The target is bacterial ribose 5-phosphate isomerase B: MTPSRIVFATDHAGYPLKETLKQYLQDKGVDIVDTGAFSEDVVDYPEIMRKGAAAVLEYGCLGIFLGGSGNGEAIAANKVSGIRAAVVWSEETAKLARAHNDANVMCLGGRLIDPDMAKKCSDVFLSTAFEGGRHEKRVKDLE

The starting antibody Fv, numbered sequentially along each chain: VH: QVQLLESGAELARPGASVKLSCKASGYTSTSSIFQWVRQRPGQGLEWIGAIYPGDGKTRYSQKFKGKATLTADTSSSTASMQLSSLASEDSAVYYCARREHYEDYWGQGTSVTVSS VL: DIQMTQSPSSLSASLGGKVTITCKANQDVGYGLAWYQHKPGKGPRLLIYYVDDLHSGISSRFSGSGSGRDYSFSISNLEPEDAATYYCLQRLRGLGTFGGGTKLEIK

Computed backbone of the complex, before any changes:
């Protein structure tokens, strides 16, 4: 029996939701690698996202990155080779991030998404496998 | 405090195999990574490989593919490395390390001596 | 495998001084770089991970910087216990490569 592992990274705007999701997933037995931020103090999100991305690649696991809207976090993460970050706001977008796009990072807007929806997205993201098949060529072409 | 209990020194003949072990006290976690590193006399550190005990995924440096085989047993919190086809250049001190998030815990080293 | 070229291979410095050690990778390793201290008879000791994050309990006299392929490590206010061999380690994508090491002597 192998528990899931998740890398968290957030700027100050996503910090409260990160702590909520961290506790929620810990309670479900998920191993957490938290790369920050560790407070609501204003931070430079591109560096934090790049360090979170390094952890995702090092551990070979999925990541949840958070910001105000999640857009800057996804853009920063996607600059790192090997990262496929997708902004998620619904269970369907979480599912298709994985199933069709082999996303290894889900980005959430901590000022926009309801915490209960964020928990549902996390559950879907962690439990959805990449479908492969016709999607595989498109995903490889991104590299 | 996490402690790593390493197997004892090994003396082996060329062509033989040895198995080194590294047991983490106080943990049954499947989330940590066990790494193996060696240092030959007068040389620097060489990274050998790593294993995730929970799912058995492994990574090897190219130099050690075919030389080292890593396994892990989560029920005993033990990582093992088998070194095969030993040669004199395999004489070294071998370290195991457990990495859990940002924490690194290192063993004291296990000496392997290969002589005829 | 990624290769790391570390320089200098040895250096000598005075108490209270500052030293800088560099590592150059043959490809971009991003933030996947750490620095270790190794003393005879002991296991290696993590000092800095992800380029510039101090490991728990490590003095702020140790610092790291760099990006891409070029990385630096510095020790300020040298103390006698800083005499050791120092290594960079890249950990990109779960693989590792040590630099060749820098033996530091304190006069």
């Amino acid at each position: 029996m192998t528990p899931s592992r998740i890398v968290f990274a957030t700027d100050h705007a996503g910090y409260p939701l990160k702590e909520t999701l961290k506790q929620y997933l810990q309670d479900k037995g998920v191993d957490i690698v938290d790369t920050g931020a560790f407070s609501e103090d204003v931070v430079d999100y591109p560096e934090i996202m790049r360090k979170g991305a390094a952890a995702v690649l090092e551990y070979g696991c999925l990541g949840i990155f958070l910001g105000g809207s999640g857009n800057g976090e996804a853009i920063a993460a996607n600059k790192v080779s090997g990262i496929r970050a997708a902004v998620v706001w619904s269970e369907e977008t979480a599912k298709l991030a994985r199933a069709h796009n082999d996303a290894n990072v889900m980005c959430l807007g901590g000022r926009l998404i309801d915490p209960d929806m964020a928990k549902k997205c996390s559950d879907v993201f962690l439990s959805t496998a990449f479908e492969g098949g016709r999607h595989e060529k498109r995903v490889k072409d991104l590299e | 405090q996490v402690q790593l209990l390493e197997s004892g020194a090994e003396l082996a003949r060329p062509g033989a195999s040895v198995k080194l072990s590294c047991k983490a006290s106080g943990y049954t976690s499947t989330s940590s990574i066990f790494q193996w590193v060696r240092q030959r006399p007068g040389q620097g550190l060489e990274w050998i490989g790593a294993i995730y005990p929970g799912d058995g995924k492994t990574r090897y440096s190219q130099k050690f593919k075919g030389k080292a085989t890593l396994t892990a047993d989560t029920s005993s919190s033990t990582a093992s490395m088998q070194l095969s086809s030993l040669a004199s250049e395999d004489s070294a001190v071998y370290y195991c390390a457990r990495r859990e998030h940002y924490e690194d815990y290192w063993g004291q080293g296990t000496s392997v001596t290969v002589s005829s | 495998d990624i290769q790391m070229t570390q320089s200098p291979s040895s250096l000598s410095a005075s108490l209270g001084g500052k030293v800088t050690i560099t590592c150059k990778a043959n490809q971009d390793v991003g933030y996947g770089l750490a620095w270790y201290q190794h003393k005879p008879g002991k296991g290696p000791r993590l000092l800095i991970y992800y380029v510039d994050d101090l490991h728990s309990g490590i003095s702020s006299r140790f610092s790291g910087s760099g990006s891409g392929r070029d990385y630096s490590f510095s020790i300020s206010n040298l103390e006698p216990e800083d005499a050791a061999t120092y290594y960079c380690l890249q950990r990109l994508r779960g693989l590792g490569t040590f630099g060749g090491g820098t033996k530091l002597e304190i006069k």

All structures and binding effects are computed, not measured, and may be mistaken.

## Mutant 1

The heavy chain takes glycine in place of Thr30, which grazes target Pro3, and isoleucine in place of Tyr52, which hydrogen-bonds to the target Glu58 backbone and rests against Tyr59. The modelled interaction gets stronger, and both mutations are kept. Ile52 only brushes target Arg5 and Tyr59, and Gly30 has no stable partner, so the contacts do not explain the gain.

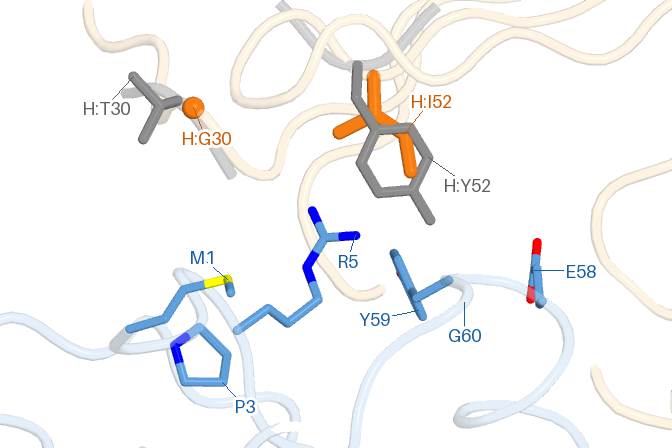
Heavy Ile52 and Gly30 near target Pro3, Arg5, Glu58 and Tyr59, with old side chains gray, new ones orange and target residues blue. Each close-up shows one of several predicted models, with close polar atoms joined by dashes; some don't hold up in repeat predictions, and the text doesn't count them.

## Mutant 2

Tyrosine goes in place of heavy Arg59 and proline in place of heavy Arg99. Both arginines engage target Glu58, by a hydrogen bond to its backbone and a salt bridge, respectively. The mutant scores far below the best design so far. No reliable bound structure emerges; proline may both cost the salt bridge and distort CDR-H3, though its effect is not isolated.

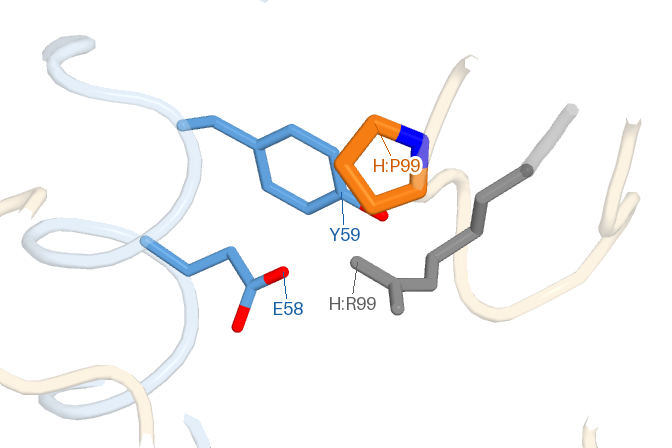
Proline in place of heavy Arg99, with target Glu58 and Tyr59.

## Mutant 3

The light chain takes asparagine in place of Asp52, which pairs with target Lys51 but lies near the negative Glu47, and phenylalanine in place of Leu92, which lacks a lasting contact. This is predicted to improve binding, and both are carried forward. Asn52 hydrogen-bonds to target Glu47 and Lys51, light Tyr31 gains a bond to Glu47, and Phe92 lies against target Leu57 and Ser81. Relieved repulsion and added nonpolar packing could each contribute.

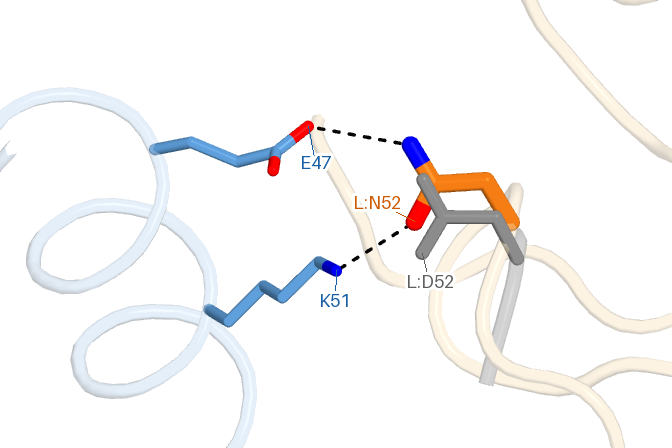
Asparagine in place of light Asp52, with target Glu47 and Lys51.

## Mutant 4

This mutant has lysine in place of heavy Ile33, phenylalanine in place of heavy His101 and lysine in place of light Arg93. On the target, the isoleucine touches Glu58 and Tyr59, the histidine Val33 and the Ile32 backbone, and the arginine Leu57. The combination is expected to hurt. Heavy Lys33 forms a salt bridge with Glu58 and light Lys93 still touches Leu57, but heavy Phe101, against Val33 and Thr35, cannot hydrogen-bond to Ile32. That loss, and a broken bridge between heavy Asp55 and target Arg5, may outweigh the additions.

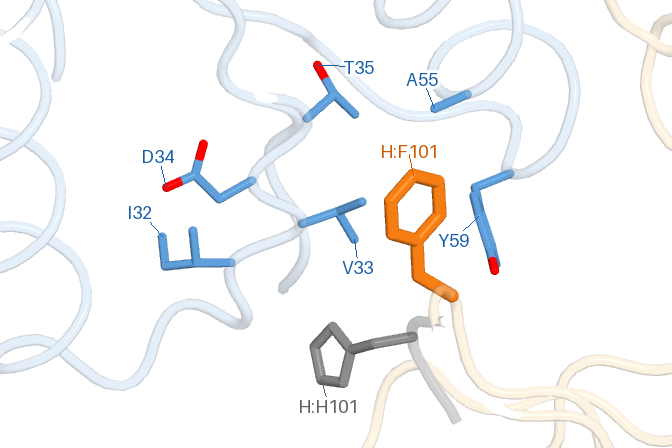
Phenylalanine in place of heavy His101, with target Ile32, Val33 and Thr35.

## Mutant 5

Threonine goes in place of heavy Ser29 and isoleucine in place of heavy Arg59, residues that skim target Asp31 and Gly60, respectively. Serine goes in place of light Asp53, which is salt-bridged to target Lys51. Predicted binding is about unchanged, and none is kept. Thr29 remains marginal and Ile59 loses contact, while Ser53 hydrogen-bonds to Lys51, suggesting that a neutral polar partner suffices there.

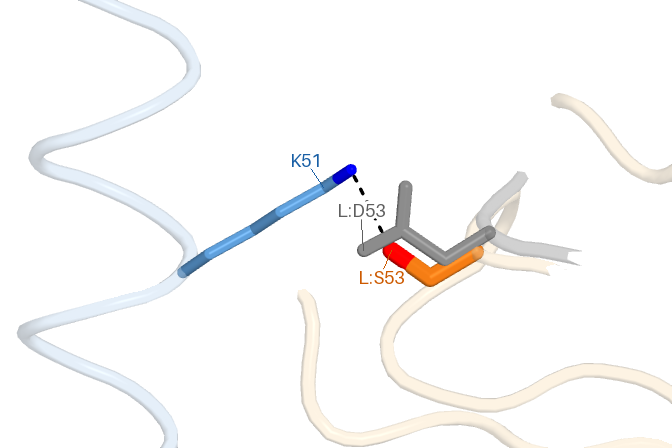
Serine in place of light Asp53, with target Lys51.

## Mutant 6

Proline goes in place of heavy Tyr102, which hydrogen-bonds to the target Asp34 backbone. The light chain takes isoleucine in place of Val29, which has no stable partner, and alanine in place of Gly32, which grazes target Ala54. The mutant scores above the best design so far and replaces it. Pro102 and Ile29 make no lasting contact, and Ala32 still only grazes Ala54. Heavy Ser31 trades a bond to target Arg5 for one from its backbone to target Tyr59, so the benefit may come indirectly from loop shape.

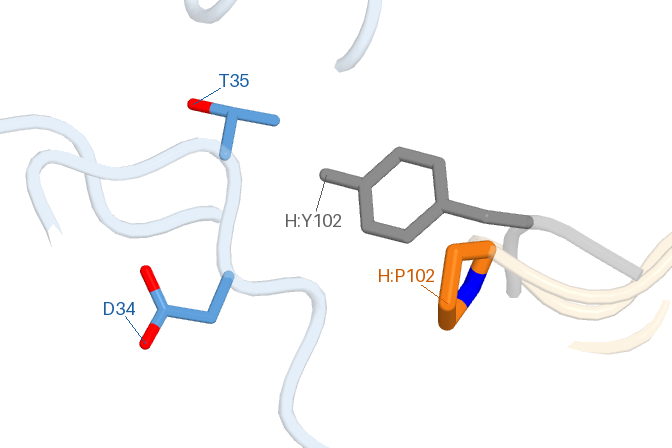
Proline in place of heavy Tyr102, with target Asp34 and Thr35.

## Mutant 7

The mutations are isoleucine in place of heavy Ser29, which brushes target Asp31, and asparagine in place of light Arg91, which lies against target Glu58 in a salt bridge. The modelled interaction holds roughly level, and neither is retained. Ile29 loses contact, but Asn91 hydrogen-bonds to Glu58, which may compensate for the missing charge.

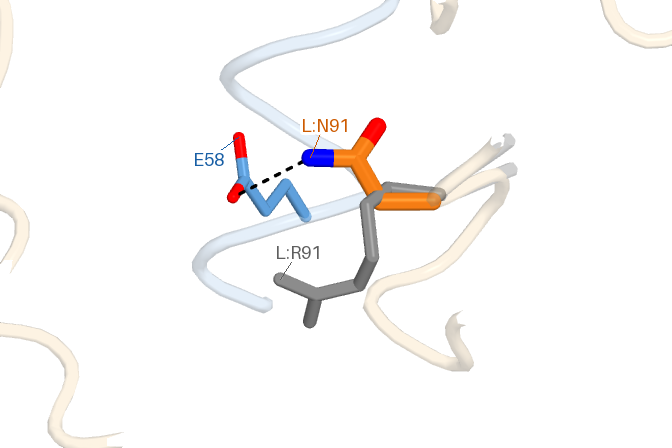
Asparagine in place of light Arg91, with target Glu58.

## Mutant 8

Tryptophan stands in place of heavy Ser29, beside target Asp31, and alanine in place of light Asp53, which packs and pairs with target Lys51. The pair is predicted to impair binding. Trp29 finds no partner, and Ala53 scarcely reaches Lys51. Since serine at light 53 appears tolerated, losing that position's polar bond altogether is a plausible cause, though tryptophan's bulk may contribute.

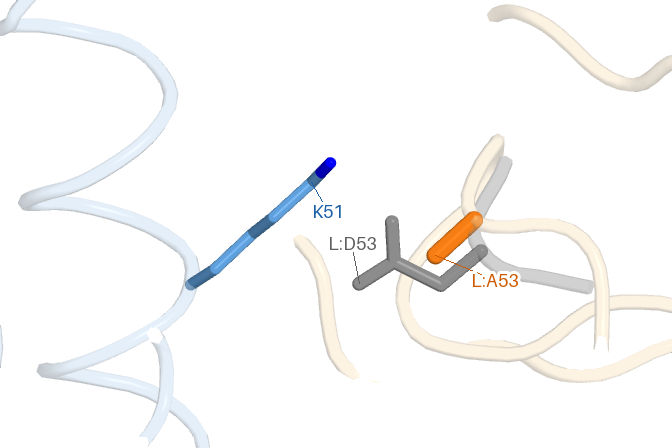
Alanine in place of light Asp53, with target Lys51.

## Mutant 9

The heavy chain takes asparagine in place of Lys57, which bonds to the target Gly60 backbone, and serine in place of Glu100, which skims target Tyr59. Glutamine goes in place of light Tyr31, which spans target Glu47, Arg50 and Lys51 and hydrogen-bonds to Glu47. The modelled interaction gets weaker. Asn57 disengages, Ser100 stays marginal and Gln31 keeps only Arg50. Losing the ring's broad contact with the target helix probably contributes.

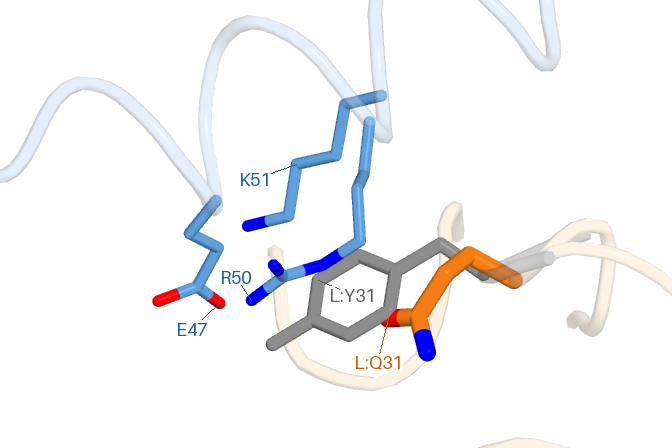
Glutamine in place of light Tyr31, with target Glu47, Arg50 and Lys51.

## Mutant 10

This mutant carries alanine in place of heavy Ile33, lysine in place of heavy Asp55 and glutamine in place of light Ala32. The isoleucine rests on target Glu58 and Tyr59; the other two old residues lightly touch target Arg5 and Ala54, respectively. The set is expected to hurt greatly. The complex cannot be modelled reliably, leaving lost packing, repulsion from Arg5 and crowding near Ala54 as conjectures.

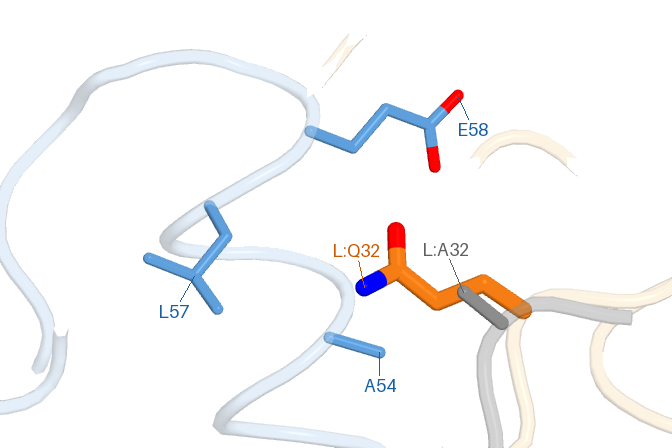
Glutamine in place of light Ala32, with target Ala54, Leu57 and Glu58.

## Mutant 11

Lysine goes in place of heavy Ser29, threonine in place of heavy Ser32 and isoleucine in place of light Leu95. Ser29 brushes target Asp31; the others lack stable contacts. The mutations are expected to help, and all are kept. Lys29 settles against Asp31, where its positive charge may be welcome, and heavy Arg59 regains its bond to the target Glu58 backbone. Thr32 and Ile95 remain unengaged, so any contribution is presumably indirect.

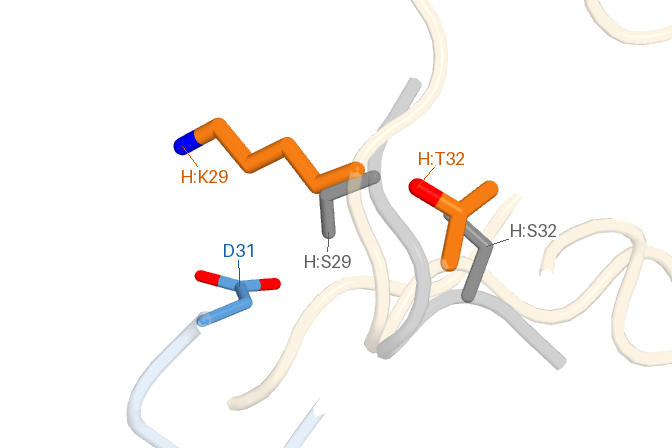
Lysine and threonine in place of heavy Ser29 and Ser32, with target Asp31.

## Mutant 12

Aspartate stands in place of heavy Arg59, which bonds to the target Glu58 backbone, and methionine in place of light Arg93, which grazes target Leu57, Glu58, Ser81 and Gly82. The mutant scores about level with the best design so far and is set aside. Asp59 loses contact while Met93 leans on Leu57; the effects may cancel, or both may be small.

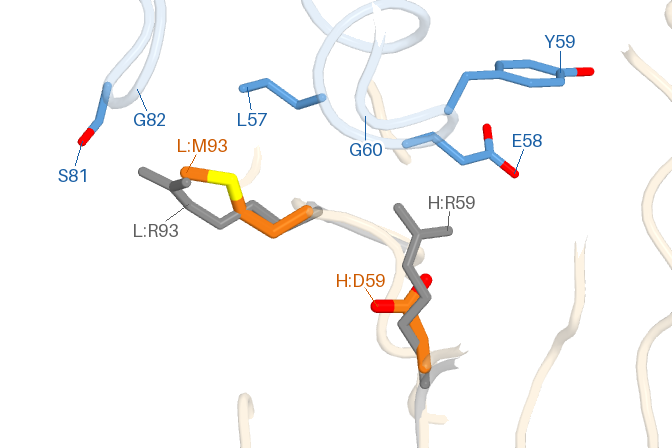
Light Met93 and heavy Asp59 in place of arginines, with target Leu57, Glu58 and Ser81.

## Mutant 13

The heavy chain takes alanine in place of Ile52, now packed against target Arg5 and Tyr59, and isoleucine in place of Arg99, salt-bridged to target Glu58. This is predicted to impair binding. Ala52 loses contact, Ile99 hardly meets Glu58, and heavy Asp55 loses its bridge to Arg5. Reduced packing and lost charge pairs are both plausible causes.

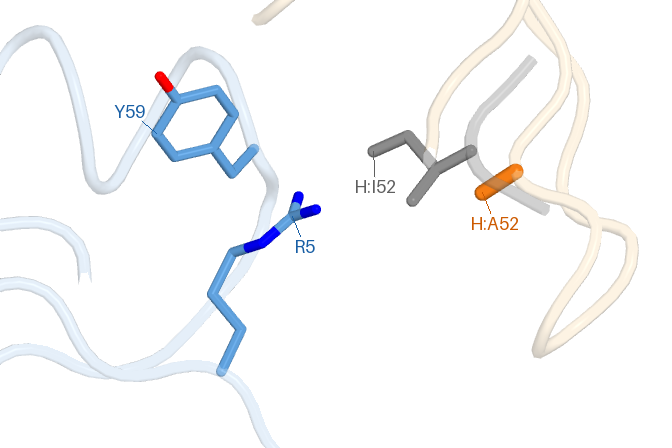
Alanine in place of heavy Ile52, with target Arg5 and Tyr59.

## Mutant 14

Tyrosine goes in place of heavy Asp55, which pairs with target Arg5, and glutamine in place of light Asn52, which bonds to target Glu47 and Lys51. The modelled interaction weakens. Tyr55 lies against Arg5 and hydrogen-bonds to target Asp31 and the Ser4 backbone, but Gln52 holds only Glu47, and light Tyr31 loses its bond there. The new contacts apparently cannot repay the lost salt bridge and hydrogen bonds.

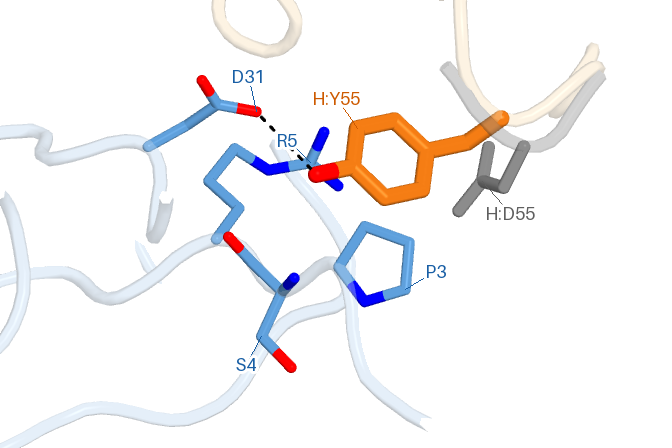
Tyrosine in place of heavy Asp55, with target Ser4, Arg5 and Asp31.

## Mutant 15

The heavy chain takes alanine in place of Gly30, whose backbone bonds to target Arg5 and Asp31, and arginine in place of His101, which touches target Val33. Arginine also goes in place of light Tyr31, which covers target Glu47, Arg50 and Lys51. The mutant scores far below the best design so far. Ala30 keeps the Arg5 bond but merely touches Asp31, Arg101 shifts to target Ala55 and Tyr59, and light Arg31 only salt-bridges Glu47. That charge pair may be a poor substitute for aromatic packing, though no mutation is isolated.

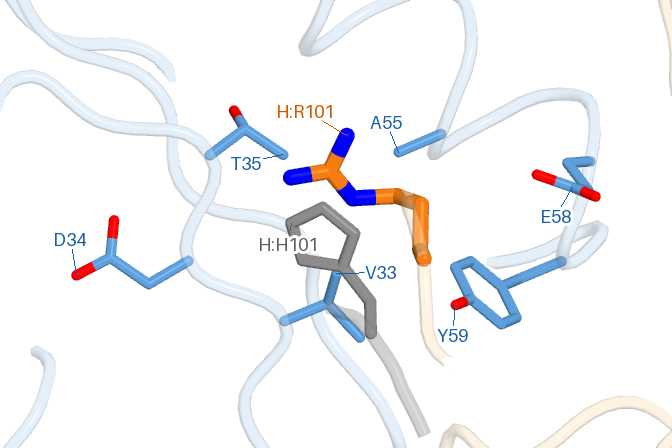
Arginine in place of heavy His101, with target Val33, Ala55 and Tyr59.

## What the predictions favor

Mutant 11, which also carries the mutations of mutants 1, 3 and 6, is the overall best and is predicted to bind far better than the start: VH: QVQLLESGAELARPGASVKLSCKASGYTKGSTIFQWVRQRPGQGLEWIGAIIPGDGKTRYSQKFKGKATLTADTSSSTASMQLSSLASEDSAVYYCARREHPEDYWGQGTSVTVSS VL: DIQMTQSPSSLSASLGGKVTITCKANQDIGYALAWYQHKPGKGPRLLIYYVNDLHSGISSRFSGSGSGRDYSFSISNLEPEDAATYYCLQRFRGIGTFGGGTKLEIK

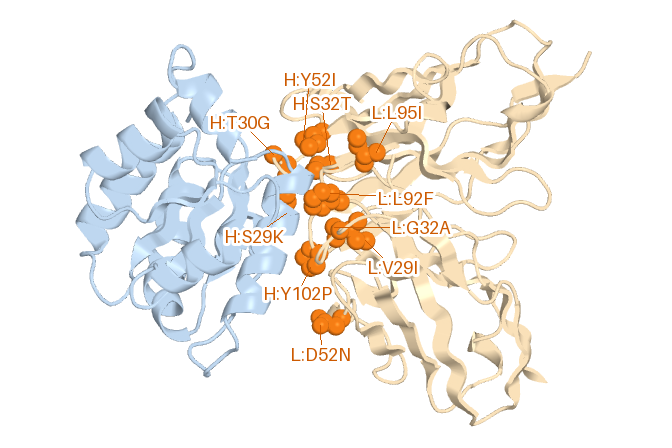
The final complex, with the target pale blue, the binder pale orange and side chains that differ from the start as orange spheres.

Because mutations are always combined, preferences at single positions are inferences. Along the target helix, the predictions favor an aromatic ring at light 31 across Glu47, Arg50 and Lys51, a short neutral amide at light 52, and a hydrogen-bond acceptor at light 53. Target Glu58 appears to want arginine at heavy 99, whereas light 91 can be neutral and polar. Hydrophobic side chains suit heavy 33 and 52 near target Tyr59, and light 92 against target Leu57.

At the target strands, the favored set is heavy Lys29 and Gly30 beside Asp31, heavy Asp55 opposite Arg5, and heavy His101 on Val33. Heavy 59 seems more permissive. The predictions disfavor an acid beside target Glu47, bulk at light 32, trimming either packing isoleucine to alanine, and giving up light Tyr31 or heavy Arg99.